Scientist: The target is a NUDIX domain-containing protein from a candidate division NC10 bacterium: MPATAAIVVGARGVLLCRRAAAPHRGSWDLPGGFLEAGERPERGLRREVREELGARVRRARFVGFEIDRYGAGGAPVLVLVFAVRLSGRIRAGSDVSEVRWFPRDAIPWRRIGFAAIRRALRAYVSAR

The starting binder is this nanobody, numbered sequentially: QVKLEESGGGLVQAGGSLRLSCAASGRTSSLILMGWFRQTPGKERELVAAIFLGNGDTHYADSVKGRFTISRDNAKSTVYLQMNSLKPEDTAVYYCAAVDLSLLSDYWGPGTQVTVSS

Backbone model:
């Protein structure tokens, strides 16, 4: 199943979302989610950002992909990774209990629940 | 189960062109995505271009848009990267990658060096 993940960067670092649901409830994640049937990646990314953050995507750039399972014993997921700039006010919605900016030197690597998300964010931050 | 082999790298002057090829062999029928990454010493690899093998959609890093083109030949399970207007900052080892989502597998070639002299 294809999914999107948004690396949202701002002056305060990168934006992470705290998961409100399984798998990995309470862990940190990137904004994003599964594509709907026939949905193109950038459209799905914009929809998920609206649902989870209440914000709009101002700019999105495809930067890579990762493969993971959605929880233990879960289906394989192709994660399409985008670098994203937002507009509008940010607030937690949908399956997100909290949103928080992390400085690049304070990213909670051990508390990111999905390995693919950890790898994607690490690769992006290391290249900058 | 899938083997990738890059070719077409080399030394070229700034402003020149190269065409990279990536031949996929083995169990290639379930691949859903192929692409090119590049890496310079001391840095993480970065995406250059990708193509979805089902619908043909392409994606590019901003640094290469308008200069590089990814394409494919499905009859041979081969993807190409046409690199035009090369700059010294394009100097890197270029890796082909492929994804088989049904096997939770990605595959990588050994890499091919591209060196762009000023």

Colleague: All structures and binding outcomes here come from computation rather than experiment.

Scientist: The first design changes the binder's Asp57 to Asn in CDR2 and Leu103 to Asp in CDR3. Asp57 forms a salt bridge with the target's Arg40, while Leu103 has no steady contact. These substitutions would impair recognition. True?

Colleague: True, predicted recognition suffers, and no reliable pose emerges. Neutral Asn cannot keep the salt bridge, though either substitution could be responsible.

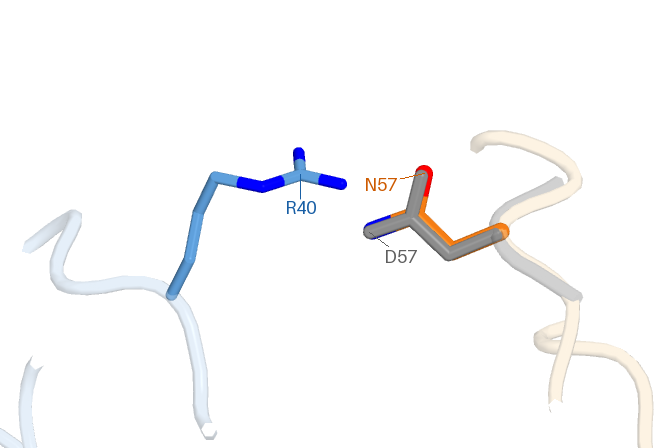
Asp57 to Asn near the target's Arg40, with the old side chain gray, the new one orange and target residues blue. Dashes in these pictures mark polar contacts in a single prediction; a bond that most other predictions lack is treated as absent in the text.

Scientist: In CDR3, take Leu104 to Ile, Ser105 to Arg and Asp106 to Glu. Leu104 packs against the target's Ile67, Arg69 and Pro76, and the other two graze Ile67. Is weaker binding predicted than for the starting sequence?

Colleague: No, much better binding is predicted, and this becomes the parent sequence. The pose shifts, breaking the Asp57 salt bridge. Ile104 meets the target's Met1, Pro2, Pro76, Val77 and Leu78, Glu106 lies against Phe65 and Ile67, and Arg105 stays marginal. Better nonpolar packing may explain the combined gain.

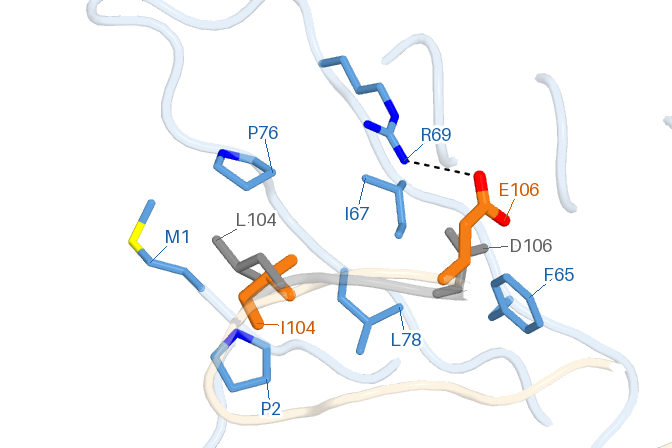
Leu104 to Ile and Asp106 to Glu, with the target's Phe65, Ile67, Pro76 and Leu78.

Scientist: Now Asn55 to Arg in CDR2 and Val99 to Gly in CDR3. Asn55 hydrogen-bonds to the target's Glu42, and Val99 rests on its Phe65 and Leu78. Would binding be unaffected?

Colleague: No, predicted binding drops sharply, with no dependable pose. Gly probably leaves a hydrophobic gap, and Arg may be repelled by the target's Arg40, but the effects cannot be separated.

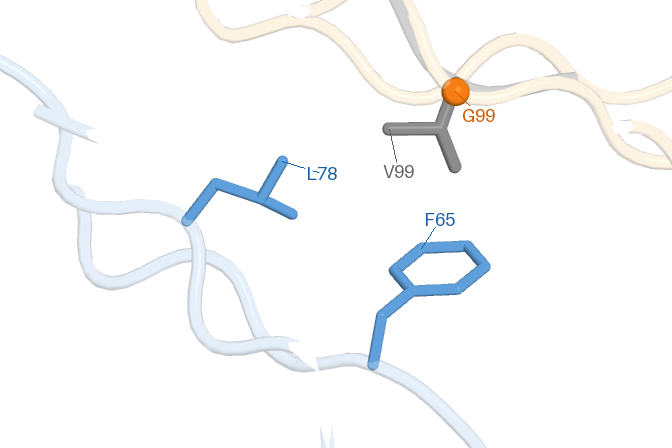
Val99 to Gly, with the target's Phe65 and Leu78.

Scientist: Predict the consequence of Ile32 to Pro and Leu33 to Tyr in CDR1, plus Asn55 to Phe. The original residues contact the target's Leu80, Phe62 and Glu42, respectively.

Colleague: Far weaker engagement is expected. The binder cannot be placed with confidence. Pro may distort the loop, Tyr may crowd the interface, and Phe gives up a side-chain hydrogen bond.

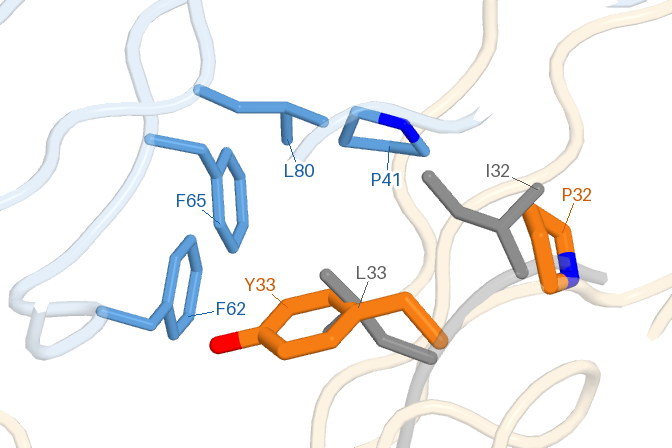
Leu33 to Tyr and Ile32 to Pro, with the target's Phe62, Phe65 and Leu80.

Scientist: What about Asn55 to Asp with Leu103 to Glu? Asn55 still bonds to the target's Glu42, and Leu103 has no lasting partner. Is this predicted to be a stronger binder?

Colleague: Yes, it is predicted to be stronger and becomes the parent sequence. Asp55 forms a salt bridge with the target's Arg40, and the binder's Leu33 regains the target's Phe65. Glu103 makes no steady contact, so the charge pair is the likelier cause, though it is not isolated.

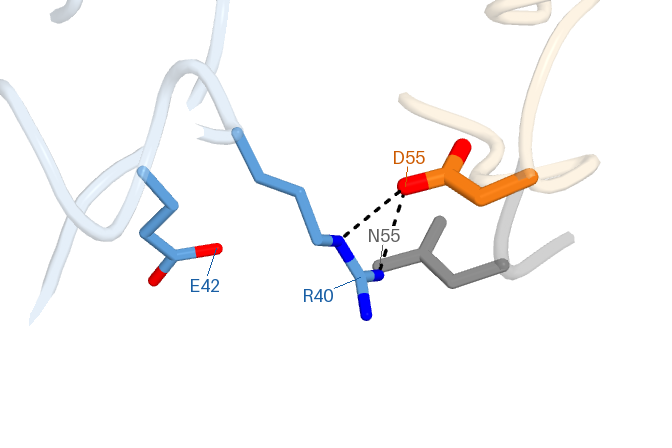
Asn55 to Asp, with the target's Arg40 and Glu42.

Scientist: Within CDR2, consider Phe52 to Trp, Asp55 to Leu and Asp57 to Ser. Phe52 packs against the target's Pro41, Phe62 and Leu80, Asp55 pairs with Arg40, and Asp57 sits near the like-charged Glu42. Recognition would suffer. True?

Colleague: True, and the predicted loss is large. Trp52 loses the target's Pro41, Leu55 only brushes Arg40, and Ser57 has no stable contact. Any relief from repulsion seems outweighed by the lost salt bridge and packing.

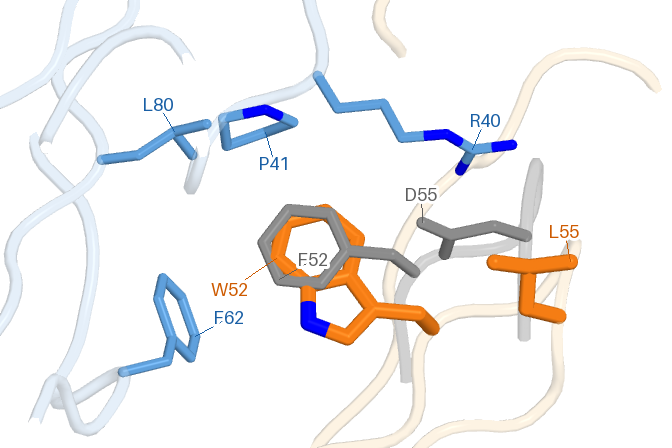
Phe52 to Trp and Asp55 to Leu, with the target's Arg40, Pro41, Phe62 and Leu80.

Scientist: Suppose Asp55 to Leu comes with Ile104 to Phe. Asp55 pairs with the target's Arg40, and Ile104 touches Ile67, Pro76 and Leu78. Would one expect poorer binding than the parent sequence gives?

Colleague: Yes, much poorer binding is expected. Leu55 lies against the target's Arg40 but cannot pair with its charge, and Phe104 keeps only Pro76. The binder's Phe37 and Ala97 also lose contacts, suggesting that the disturbance spreads.

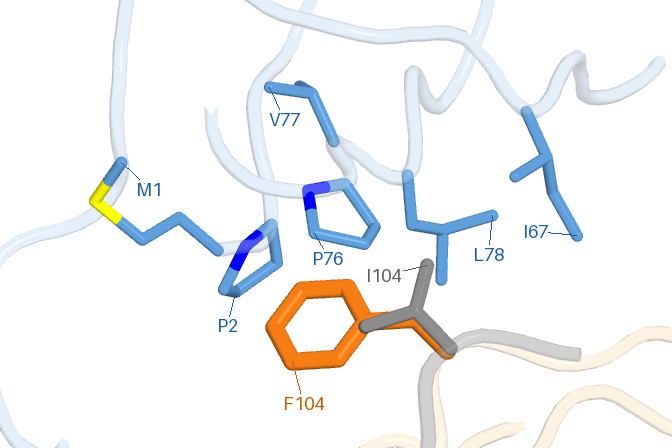
Ile104 to Phe, with the target's Ile67, Pro76 and Leu78.

Scientist: Ala50 in CDR2 sits against the target's Phe62. Would Ala50 to Val leave binding unchanged?

Colleague: No, modelled binding falls. Val still touches that ring, but the binder's Leu33 loses contact with it. The branched side chain probably crowds a tight space.

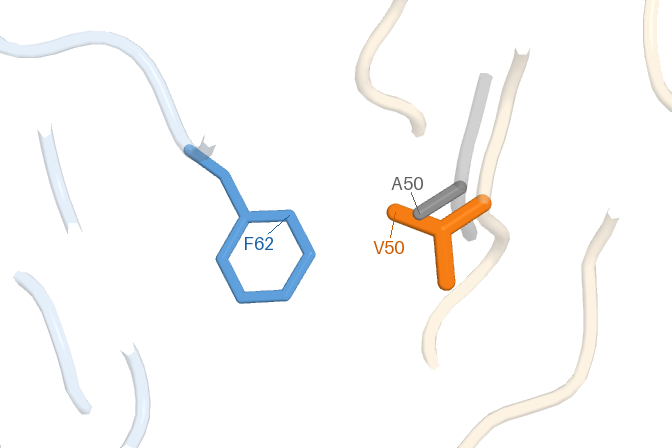
Ala50 to Val beside the target's Phe62.

Scientist: What would Ala50 to Trp do at that same contact with the target's Phe62?

Colleague: It is expected to weaken engagement severely, and no credible pose is found. Together with Val, this suggests there is little room beyond a methyl group.

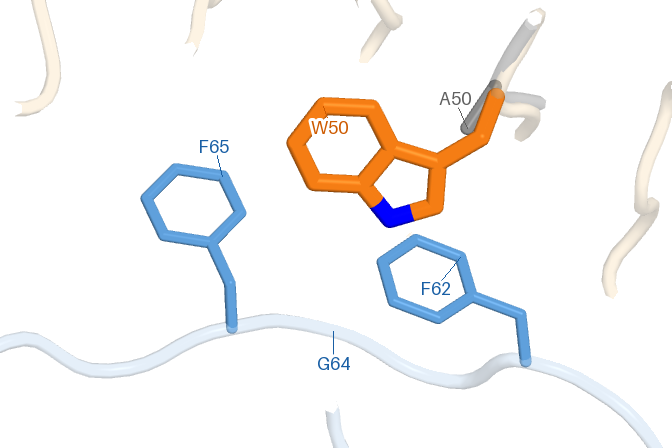
Ala50 to Trp, with the target's Phe62, Gly64 and Phe65.

Scientist: Val99 packs against the target's Phe65 and Leu78. Is Val99 to Trp expected to make a stronger binder?

Colleague: No, it is predicted to be far weaker, without a settled pose. The large ring system likely cannot fit where compact Val does.

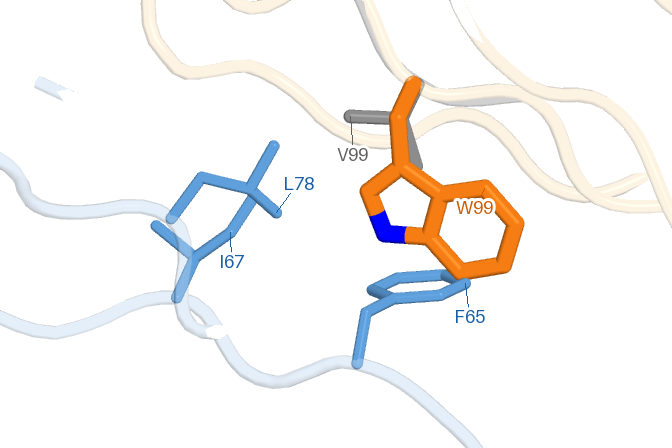
Val99 to Trp, with the target's Phe65, Ile67 and Leu78.

Scientist: Leu33 touches the target's Phe62 and Phe65. Leu33 to Ala would impair recognition. True?

Colleague: True, greatly so in the prediction. Ala has no consistent contact and appears too short to reach either ring.

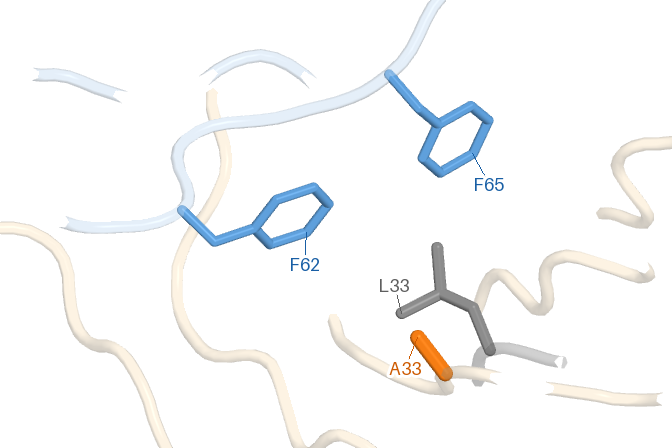
Leu33 to Ala, with the target's Phe62 and Phe65.

Scientist: Try Leu33 to Met with Ile104 to Val. Leu33 spans those same rings, and Ile104 meets the target's Ile67, Pro76 and Leu78. Is weaker binding expected?

Colleague: Yes, weaker binding is predicted. Met keeps both rings, while Val trades the target's Ile67 for Val77. Either Met's flexibility or Val's shorter reach could be the cost.

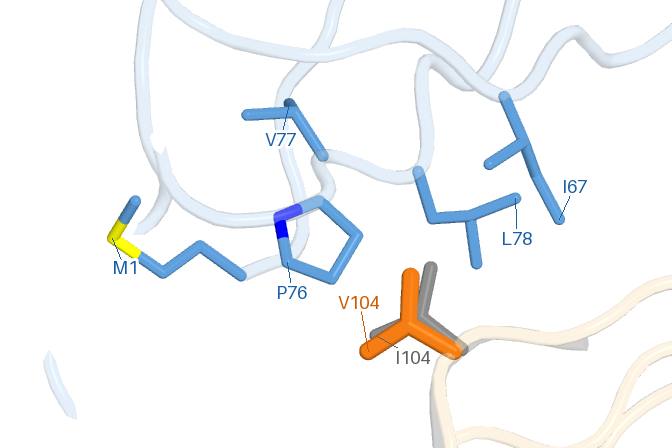
Ile104 to Val, with the target's Ile67, Pro76, Val77 and Leu78.

Scientist: Glu106 lies against the target's Phe65 and Ile67. Is binding unaffected by Glu106 to Asp?

Colleague: Yes, predicted binding is essentially unchanged, and the parent sequence keeps Glu. Asp makes the same contacts, hinting that the earlier CDR3 gain owes more to the accompanying substitutions.

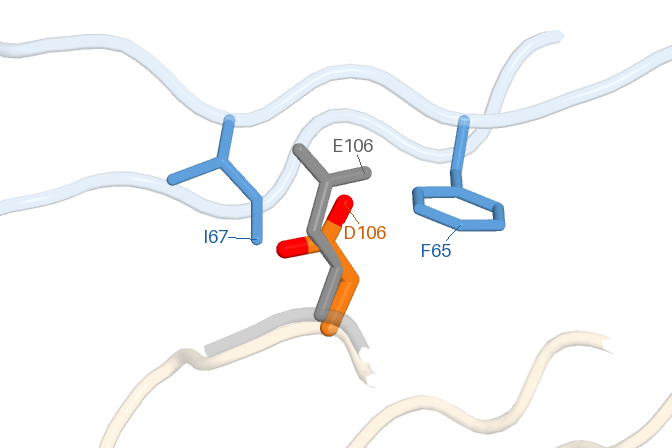
Glu106 to Asp, with the target's Phe65 and Ile67.

Scientist: Leu101 in CDR3 touches the target's Pro2. Predict the effect of Leu101 to Thr.

Colleague: No real change in engagement is expected, so Leu stays. Thr loses the contact, which suggests that it contributes little.

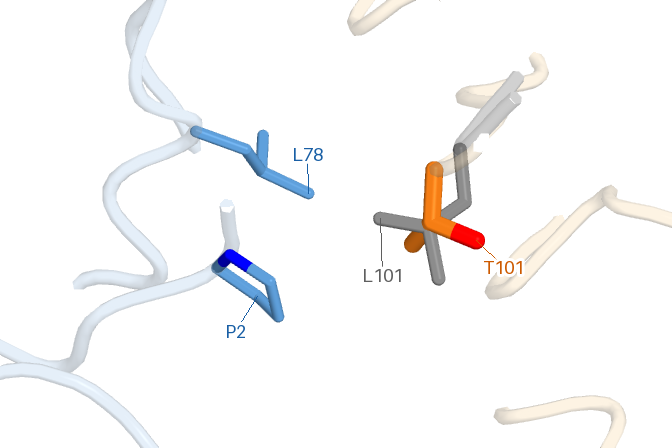
Leu101 to Thr, with the target's Pro2 and Leu78.

Scientist: Ile104 to Leu restores the starting residue where Ile touches the target's Ile67, Pro76 and Leu78. Is that predicted to be a stronger binder?

Colleague: No, it is computed to be weaker. Leu retains only the target's Pro76. The two side chains are the same size, so Ile's branching near the backbone likely fits this patch better.

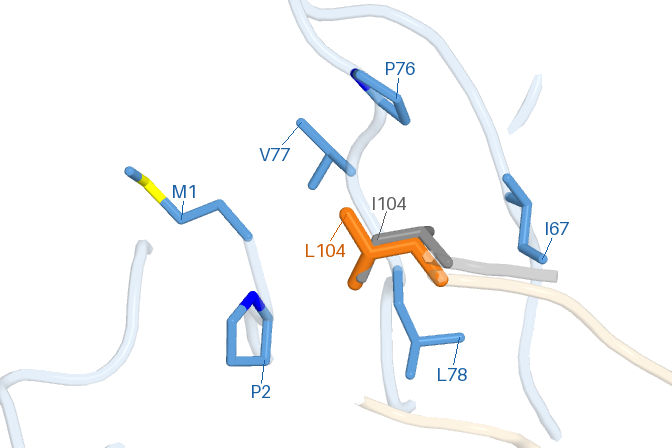
Ile104 to Leu, with the target's Ile67, Pro76 and Leu78.

Scientist: Take Ile104 to Tyr at that patch, with Glu106 to Trp, where Glu meets the target's Phe65 and Ile67. Recognition would be impaired. True?

Colleague: True, predicted recognition is far poorer, and the binder has no convincing placement. Two bulky rings may overfill the space, though neither can be blamed individually.

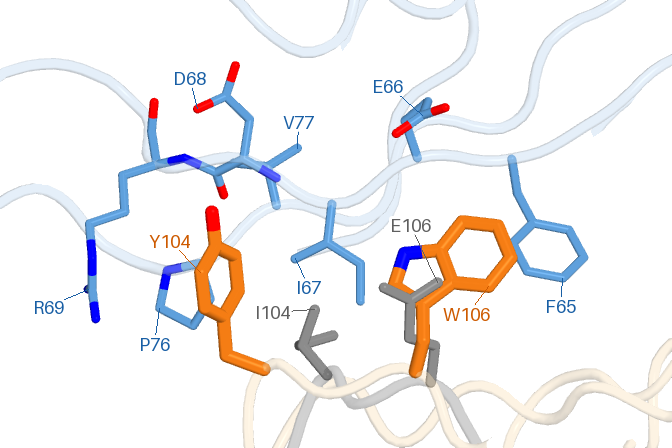
Ile104 to Tyr and Glu106 to Trp, with the target's Phe65, Ile67 and Pro76.

Scientist: In the parent sequence, Ile32 only skims the target's Leu78. Would one expect poorer binding from Ile32 to Tyr?

Colleague: No, better binding is expected, and this becomes the parent sequence. Tyr packs against the target's Pro2, Leu78 and Leu80. Its ring probably covers nonpolar surface that Ile leaves largely unused.

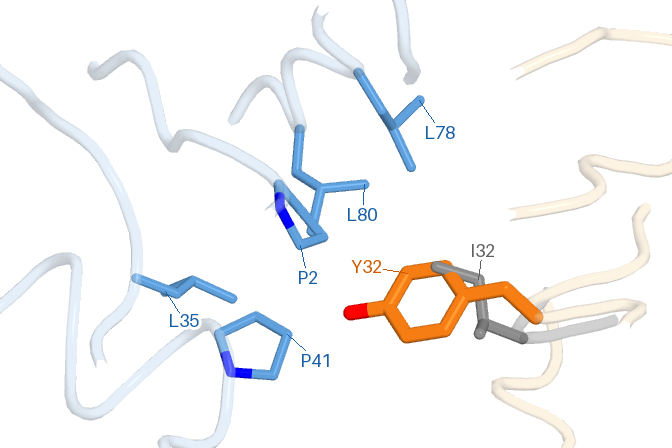
Ile32 to Tyr, with the target's Pro2, Leu78 and Leu80.

Scientist: Consider Tyr32 to Arg and Phe52 to Arg. Tyr32 covers the target's Pro2, Leu78 and Leu80, and Phe52 covers Pro41, Phe62 and Leu80. Would binding be unaffected?

Colleague: No, predicted binding plunges, and no trustworthy pose remains. The pair puts positive charges against a hydrophobic surface near the target's Arg40, which is probably unfavorable.

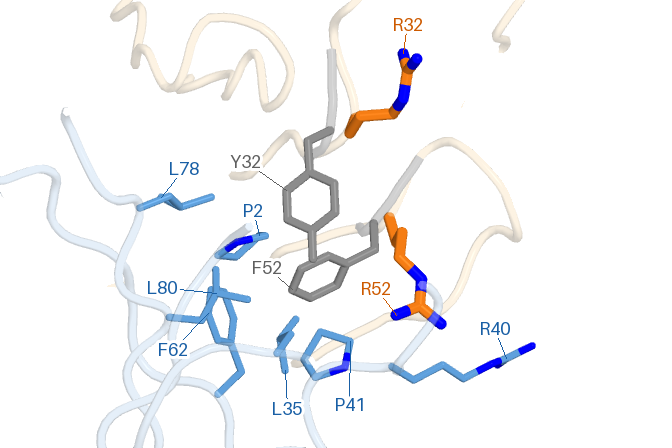
Phe52 to Arg and Tyr32 to Arg, with the target's Arg40, Phe62, Leu78 and Leu80.

Scientist: Which design is best overall?

Colleague: The one carrying Ile32 to Tyr, Asn55 to Asp, Leu103 to Glu, Leu104 to Ile, Ser105 to Arg and Asp106 to Glu. It has a confidently modelled interface and is predicted to bind far better than the starting sequence.

Its sequence is: QVKLEESGGGLVQAGGSLRLSCAASGRTSSLYLMGWFRQTPGKERELVAAIFLGDGDTHYADSVKGRFTISRDNAKSTVYLQMNSLKPEDTAVYYCAAVDLSEIREYWGPGTQVTVSS

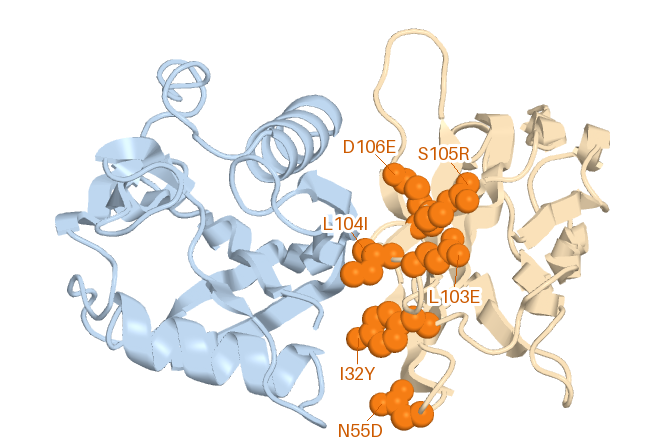
The final complex, with the target pale blue, the binder pale orange and side chains that differ from the start as orange spheres.

Scientist: What does this target want from a binder?

Colleague: The predictions favor close nonpolar packing on the target's strands, around Phe62, Phe65, Ile67, Pro76, Leu78 and Leu80. On the binder, that means aromatic Tyr32 and Phe52, aliphatic Leu33, small Ala50, compact Val99 and branched Ile104. Framework residues Phe37, Leu47 and Trp108 extend the packing, although no design varies them.

Acidic side chains suit the target's arginines, with the binder's Asp55 pairing with Arg40 and its unvaried Asp62 with Arg59 and Arg61. Binder position 101 tolerates Thr, and 106 accepts either acid.

The predictions argue against enlarging binder positions 50 or 99, shortening 33 to Ala, or replacing Ile104. Less certainly, because the substitutions come in groups, they disfavor losing the acid at 55 or putting positive charges at 32 and 52.